Q: What are the target and the starting design, and how does the design sit?

A: The target is Mediator of RNA polymerase II transcription subunit 21, from Zymoseptoria tritici.

Target sequence: MDITDAPRTPPEADEREQYSQCVALIGERMFDDAVLLLRNLVAELEGRDRNAIPSKEFMLQEIGALRLLVHGLEGLGRDEEARRKEEEVEMKQLQLELMG

Starting minibinder, 93 residues: MKLSKKEYEKLLILILKELVAEDDDSSYEEAEEEYEELIEEFDPKDKERVEELAILAEDAYEFFLGPVDDDDREEGLEEMIEALKKALEKLAQ

Computed backbone of the complex, before any changes:
């Protein structure tokens, strides 16, 4: 199986744990810690996507992580940065629809 | 915030209703009705935060289940629920 023809796969266990940790951090209003972890998670996911043919499933993961990052940034009152990330989400959602 | 054990169980039910609501109209309508009933059982000072946490479940759906095919969705849903339970148990007293 060639990696350029990548099958659909679930997130790695580490990535699911990181996401779940960020949900808990936001729930406890520990927004600084959540944003730090989410920036790393988003960077990892986007790096993976850049090295393969984009798929709807991978893009949904990126969108989910970015949406959580927006929540964290809003919790910190970093509204301008949150809005820029929301724009990234909107662009990815449009790209997702065009892949249909 | 810290939730009593009963409140934590109701939060998990709210999250589950969000997660199993599909594009199917009857499933979505049923989940919304039960959500509205359950949310009123929380202390008014906590309702906004409880709703915020339940909404985050929609984003978790895309993260956990977006990459799986239909044949593996039940197992993926179970894994997502367990991960969310573990992550949110810090809110229980």
């Amino acid at each position: 199986m060639d990696i350029t023809d990548a099958p659909r796969t679930p997130p790695e266990a580490d990535e699911r744990e990181q996401y779940s940790q960020c949900v808990a951090l936001i729930g406890e209003r520990m927004f600084d810690d959540a944003v730090l972890l989410l920036r790393n998670l988003v960077a990892e996911l986007e790096g993976r996507d850049r090295n393969a043919i984009p798929s709807k499933e991978f893009m949904l993961q990126e969108i989910g992580a970015l949406r959580l990052l927006v929540h964290g940034l809003e919790g910190l009152g970093r509204d301008e940065e949150a809005r820029r990330k929301e724009e990234e989400v909107e662009m990815k959602q449009l790209q997702l629809e065009l892949m249909g | 915030m810290k939730l009593s054990k009963k409140e934590y169980e109701k939060l998990l039910i709210l999250i589950l209703k969000e997660l199993v609501a599909e594009d199917d109209d009857s499933s979505y309508e049923e989940a919304e009705e039960e959500y509205e009933e359950l949310i009123e059982e929380f202390d008014p000072k906590d309702k906004e935060r409880v709703e915020e946490l339940a909404i985050l479940a929609e984003d978790a759906y895309e993260f956990f289940l977006g990459p799986v095919d239909d044949d593996d969705r039940e197992e993926g849903l179970e894994e997502m629920i367990e991960a969310l339970k573990k992550a949110l148990e810090k809110l229980a007293q």

All structures and effects on binding here are model predictions, with no experiment behind them. The starting design has no reliably predicted placement on the target. Residues belong to the binder unless marked as the target's.

Q: The first step makes two replacements, E52Y in helix 3 and L84F in helix 4. Neither old residue has a known partner. What happens?

A: The calculation is essentially indifferent, and the starting design remains the incumbent. Placement is still uncertain, so little can be learned about either aromatic ring.

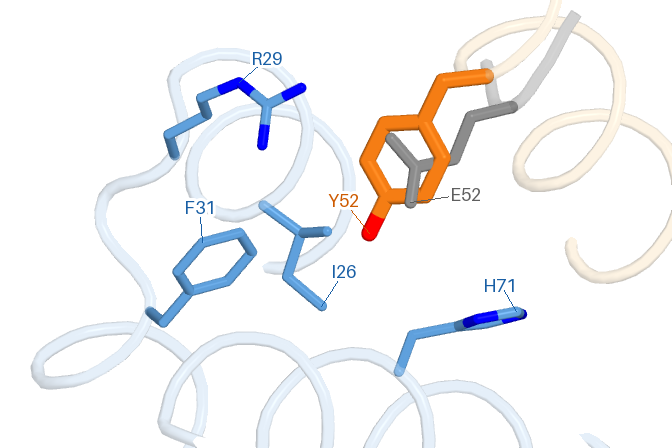
E52Y near target I26, R29, F31 and H71, with the old side chain gray, the new one orange and target residues blue. Each close-up shows one of several predicted models, with close polar atoms joined by dashes; the discussion ignores those that don't recur across predictions.

Q: What about E62L in helix 3 with V68A in the following loop, again with no contacts to go on?

A: The modelled interaction gets stronger, and this becomes the incumbent. The binder now has a defined position, with L62 against target G64 and R67, while A68 has no consistent partner. Leucine may suit the exposed helix surface at a glycine, though the two replacements share the credit.

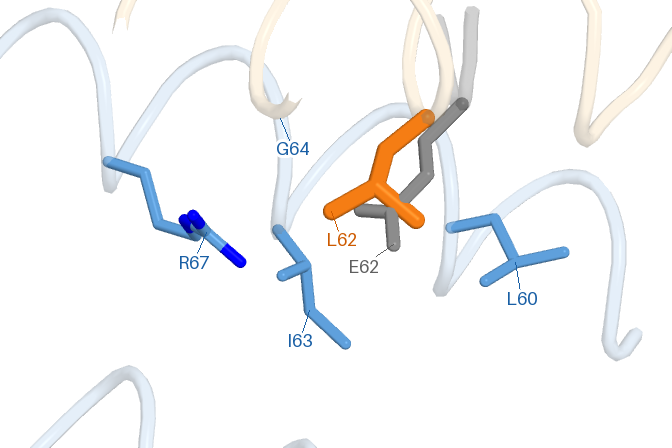
E62L with target L60, I63, G64 and R67.

Q: L56 in helix 3 grazes target I26, L68 and H71, and A87 in helix 4 grazes target V23 and G27. How do L56F and A87S fare?

A: They are strongly disfavored by the calculation, and the binder's position becomes uncertain again. Both sites face largely nonpolar surface, where a ring may be too bulky or a hydroxyl poorly accommodated.

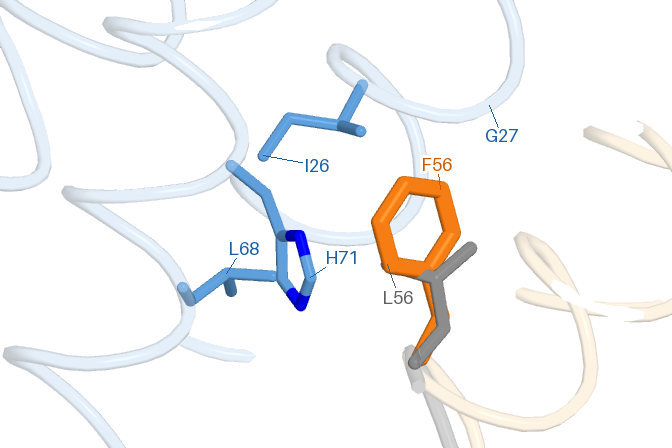
L56F with target I26, G27, L68 and H71.

Q: D59 in helix 3 lies against target R67 in a salt bridge, and its backbone hydrogen-bonds to target Y19. Loop residue P67 rests on target E57. What do D59E and P67H do?

A: The modelled interaction gets weaker, leaving no dependable arrangement. Keeping the negative charge is not enough. The longer glutamate may fit badly, or the loop may need proline's rigidity.

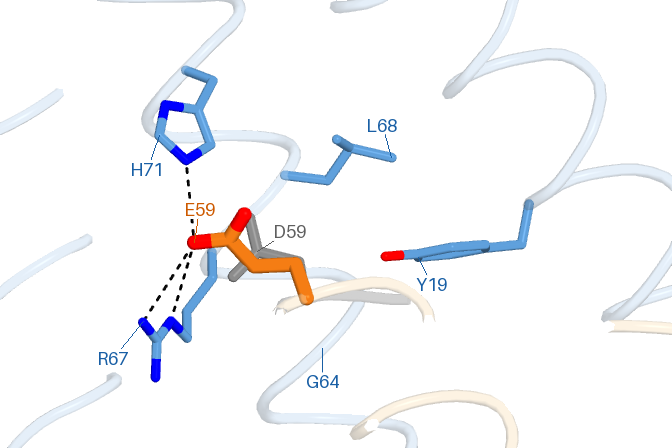
D59E with target Y19, G64, R67, L68 and H71.

Q: And D59A, at that same position, with L91M in helix 4, where leucine just brushes target R29?

A: The calculation strongly favors this pair, which makes the new incumbent. A59 gives up the salt bridge but keeps the backbone hydrogen bond to target Y19, and M91 lies against target G27. L56 settles onto target V23 and I26, and I55 onto target H71, while F63 leaves target L41 and K90 leaves target G27. A small, helix-friendly alanine may let helix 3 seat better, although methionine could contribute too.

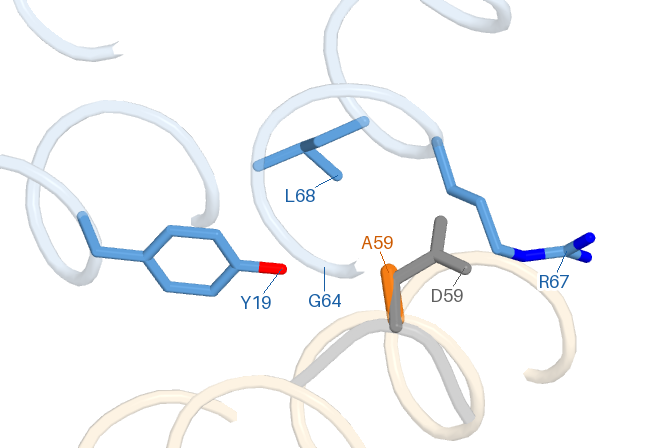
D59A with target Y19, G64, R67 and L68.

Q: A83 in helix 4 sits against target S20. How does A83R alone compare?

A: It is disfavored by the calculation. The arginine forms a salt bridge with target E17, hydrogen-bonds to target S20 and leans on target R16. Despite other gains by A60 and F63, L56 comes away from target V23 and I26, and P67 from target E57. The long side chain seems to shift the binder, buying polar contacts at the cost of nonpolar packing.

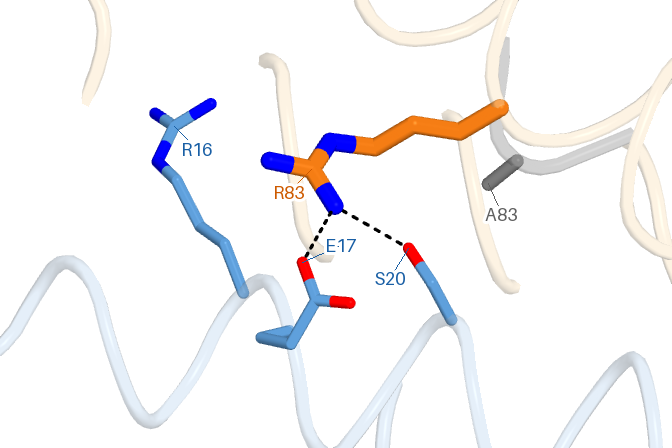
A83R with target R16, E17 and S20.

Q: In helix 3, L62 touches target R67, and F64 lies on target R16 and Y19. What comes of L62E with F64I?

A: The modelled interaction gets much weaker, and the binder can no longer be placed reliably. This undoes the earlier leucine and also trades a flat ring for a branched side chain that probably covers the target's arginine and tyrosine less well. Either could be responsible.

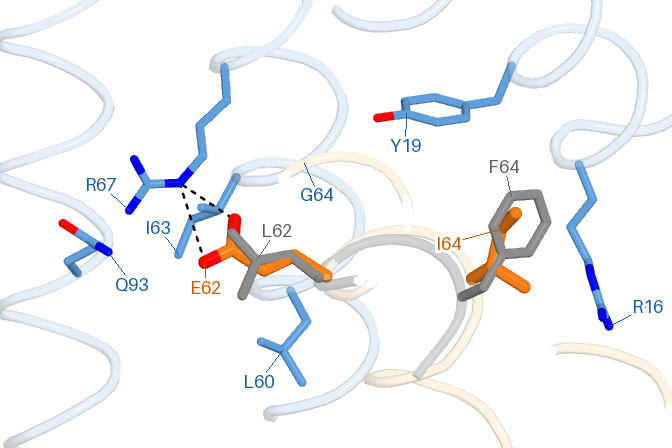
L62E and F64I with target residues including R16, Y19, G64 and R67.

Q: A60 in helix 3 hydrogen-bonds through its backbone to target Y19, and the terminal Q93 skims target E28. What about A60Y and Q93H?

A: The calculation disfavors them heavily and finds no settled position. With the backbone so near target Y19, there is probably little room for a ring at 60, though the histidine is not tested separately.

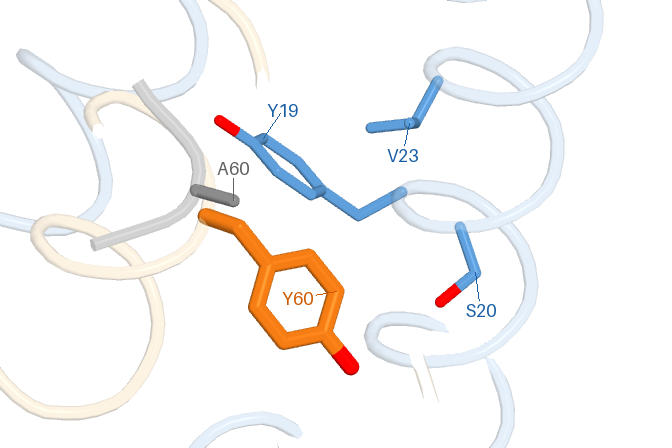
A60Y with target Y19, S20 and V23.

Q: G66 in helix 3 lightly touches target L60, and A87 now rests on target V23. How does the step with G66F and A87E turn out?

A: A much weaker modelled interaction results, with no trustworthy placement. Phenylalanine may crowd the end of the helix, and glutamate would put a charge against a nonpolar valine.

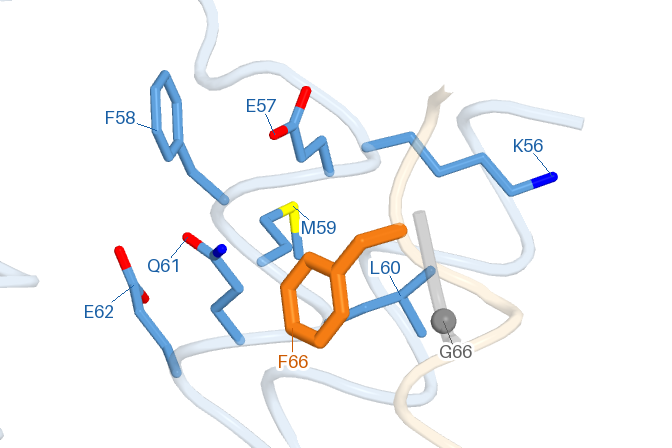
G66F laid onto the earlier design's pose, with target residues K56 through E62.

Q: E58 in helix 3 forms a salt bridge with target R67. What does E58I do by itself?

A: The modelled interaction gets weaker. Isoleucine only grazes target R67, and new contacts from F63 to target A65 and from K90 to target G27 do not compensate. The lost charge pairing is the likely cause.

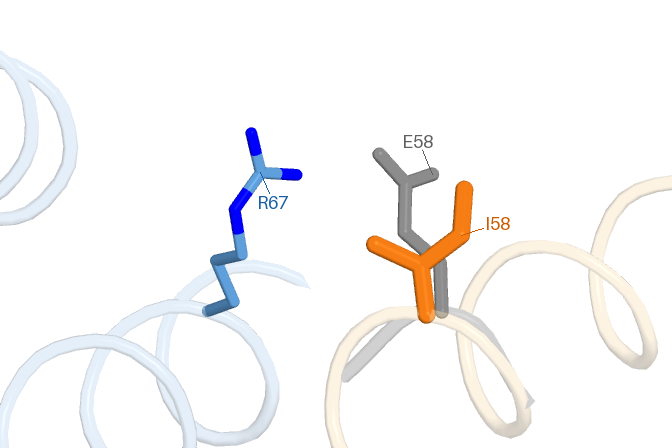
E58I with target R67.

Q: L65 in helix 3 has no regular contact with the target. What is the effect of L65V?

A: It is favored by the calculation and joins the incumbent. Valine has no regular target partner either, but P67 gains a contact with target Q61. The effect is presumably indirect, perhaps through the binder's own packing near the loop.

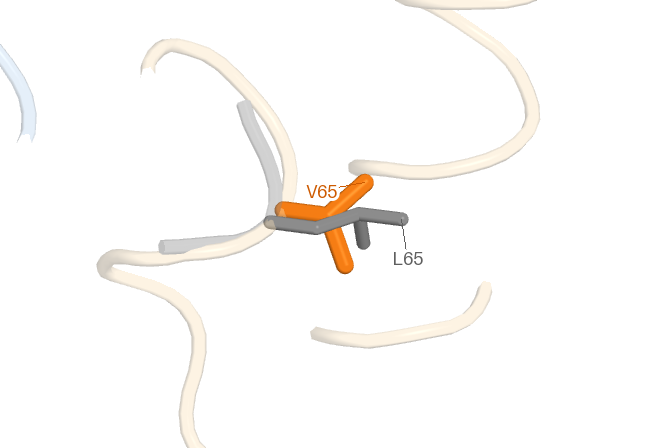
L65V, with no target residue close enough to be drawn.

Q: E52 now lies against target I26 and H71 and hydrogen-bonds to that histidine. F64 still covers target R16 and Y19. What about E52A with F64Y?

A: This pair is disfavored by the calculation. Y64 keeps the ring contacts and adds hydrogen bonds to the backbone of target R16 and S20. However, A52 has no steady partner, and R49 loses its hydrogen bond to the backbone of target G27 and its contact with target R29. Losing the hold at that end of helix 3 may outweigh anything the hydroxyl adds.

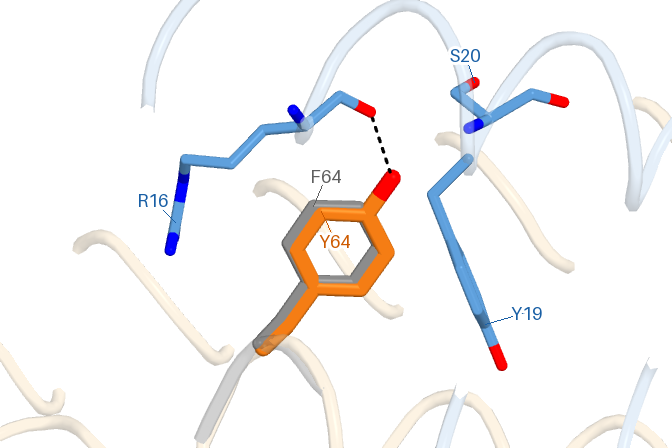
F64Y with target R16, Y19 and S20.

Q: Suppose A60Y, at the backbone link to target Y19, is paired with P67A, where proline nestles against target E57, L60 and Q61?

A: The modelled interaction gets far weaker, and the binder's position is unresolved. Another steep drop with tyrosine at 60 supports crowding there, but removing the proline's contacts and stiffness could also matter.

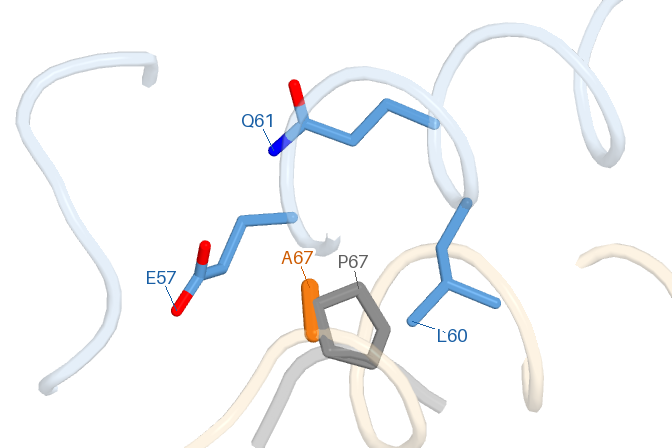
P67A with target E57, L60 and Q61.

Q: E58D shortens the partner of target R67, and A87P changes the residue resting on target V23. What is the verdict?

A: The calculation disfavors the combination. D58 keeps the salt bridge, P87 touches target V23 and G27, and K86 reaches target A24. Yet R49 again loses its hold on target G27 and R29, though it also escapes that arginine's like charge. Proline may distort helix 4, but the aspartate cannot be excluded.

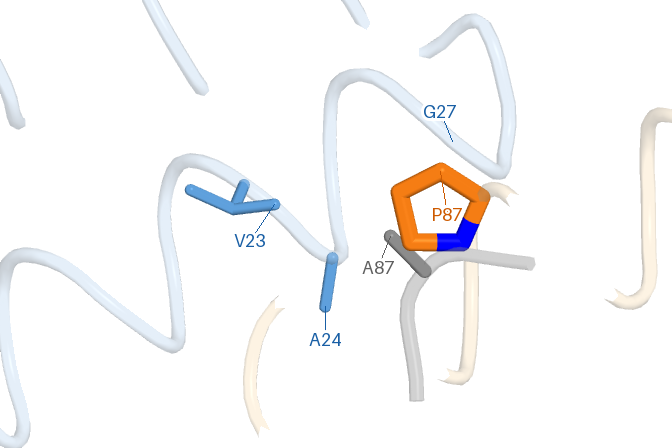
A87P with target V23, A24 and G27.

Q: What of L56F, where leucine sits on target V23 and I26, together with A60Q beside target Y19?

A: The modelled interaction becomes much weaker, with no clear placement. Both replacements enlarge side chains on the contact face of helix 3. This echoes the earlier results at both positions and suggests a tight fit, without showing which matters more.

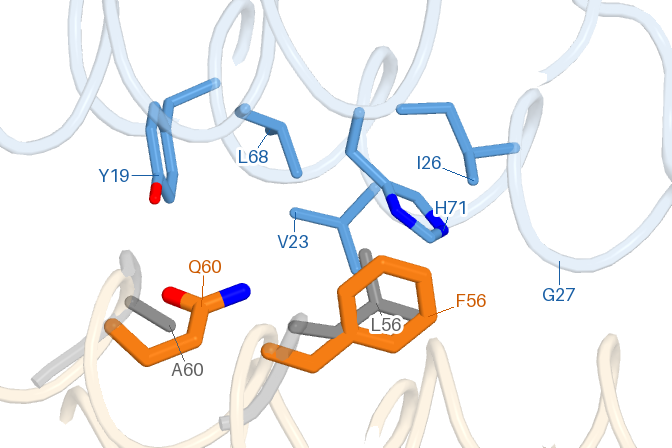
L56F and A60Q with target Y19, V23, I26, G27, L68 and H71.

Q: E52 contacts target I26 and H71, and F63 in helix 3 lies among target E15, R16, Y19 and Q61. How do E52Y and F63L do?

A: They are sharply disfavored by the calculation, and no reliable arrangement remains. Leucine probably cannot span the surface the ring covers, and tyrosine may disrupt the hydrogen bond to target H71. The earlier neutral result with E52Y does not clear it, since that design had no defined interface to lose.

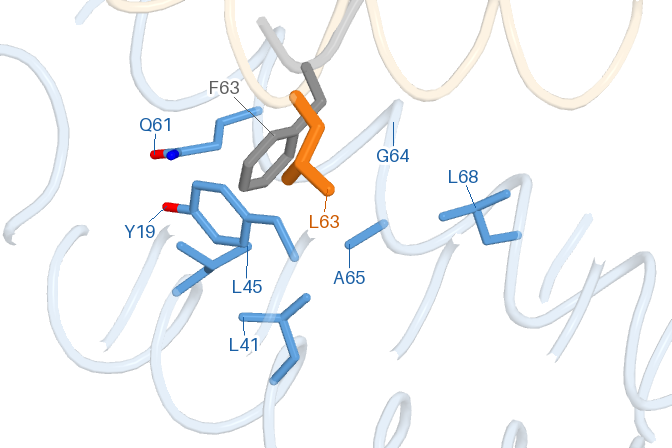
F63L with target Y19, L41, L45, Q61, G64, A65 and L68.

Q: Which design is best overall?

A: The incumbent carrying D59A, E62L, L65V, V68A and L91M. Its predicted interaction is far stronger than the starting design's, and its interface is confidently modelled.

Final sequence: MKLSKKEYEKLLILILKELVAEDDDSSYEEAEEEYEELIEEFDPKDKERVEELAILAEAAYLFFVGPADDDDREEGLEEMIEALKKALEKMAQ

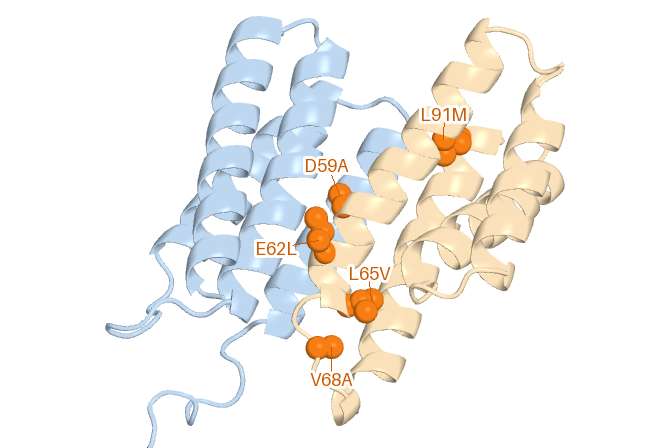
The final complex, with the target pale blue, the binder pale orange and the side chains that differ from the start as orange spheres.

Q: So what does this target want from a binder?

A: The predictions favor a close-fitting helix 3. It has leucine at 56 against target V23 and I26, small alanines at 59 and 60 with backbone hydrogen bonds to target Y19, and aromatic rings at 63 and 64 over target R16 and Y19. Around these, E58 pairs with target R67, E52 and I55 meet target H71, R49 reaches target G27, and P67 rests on target E57, L60 and Q61. Valine is preferred to leucine at 65, apparently indirectly.

Helix 4 adds small residues at 83 and 87 against target S20 and V23, a salt bridge from E79 to target R16, and K90 and M91 against target E28 and G27.

The predictions argue most directly against arginine at 83 and against trading the acid at 58 for isoleucine. Paired replacements also caution against extra bulk at 56, 60 or 66, polar residues or proline at 87, and giving up E52, L62, P67 or either ring. Added hydrogen bonds and salt bridges are not favored here when existing contacts are lost along the way.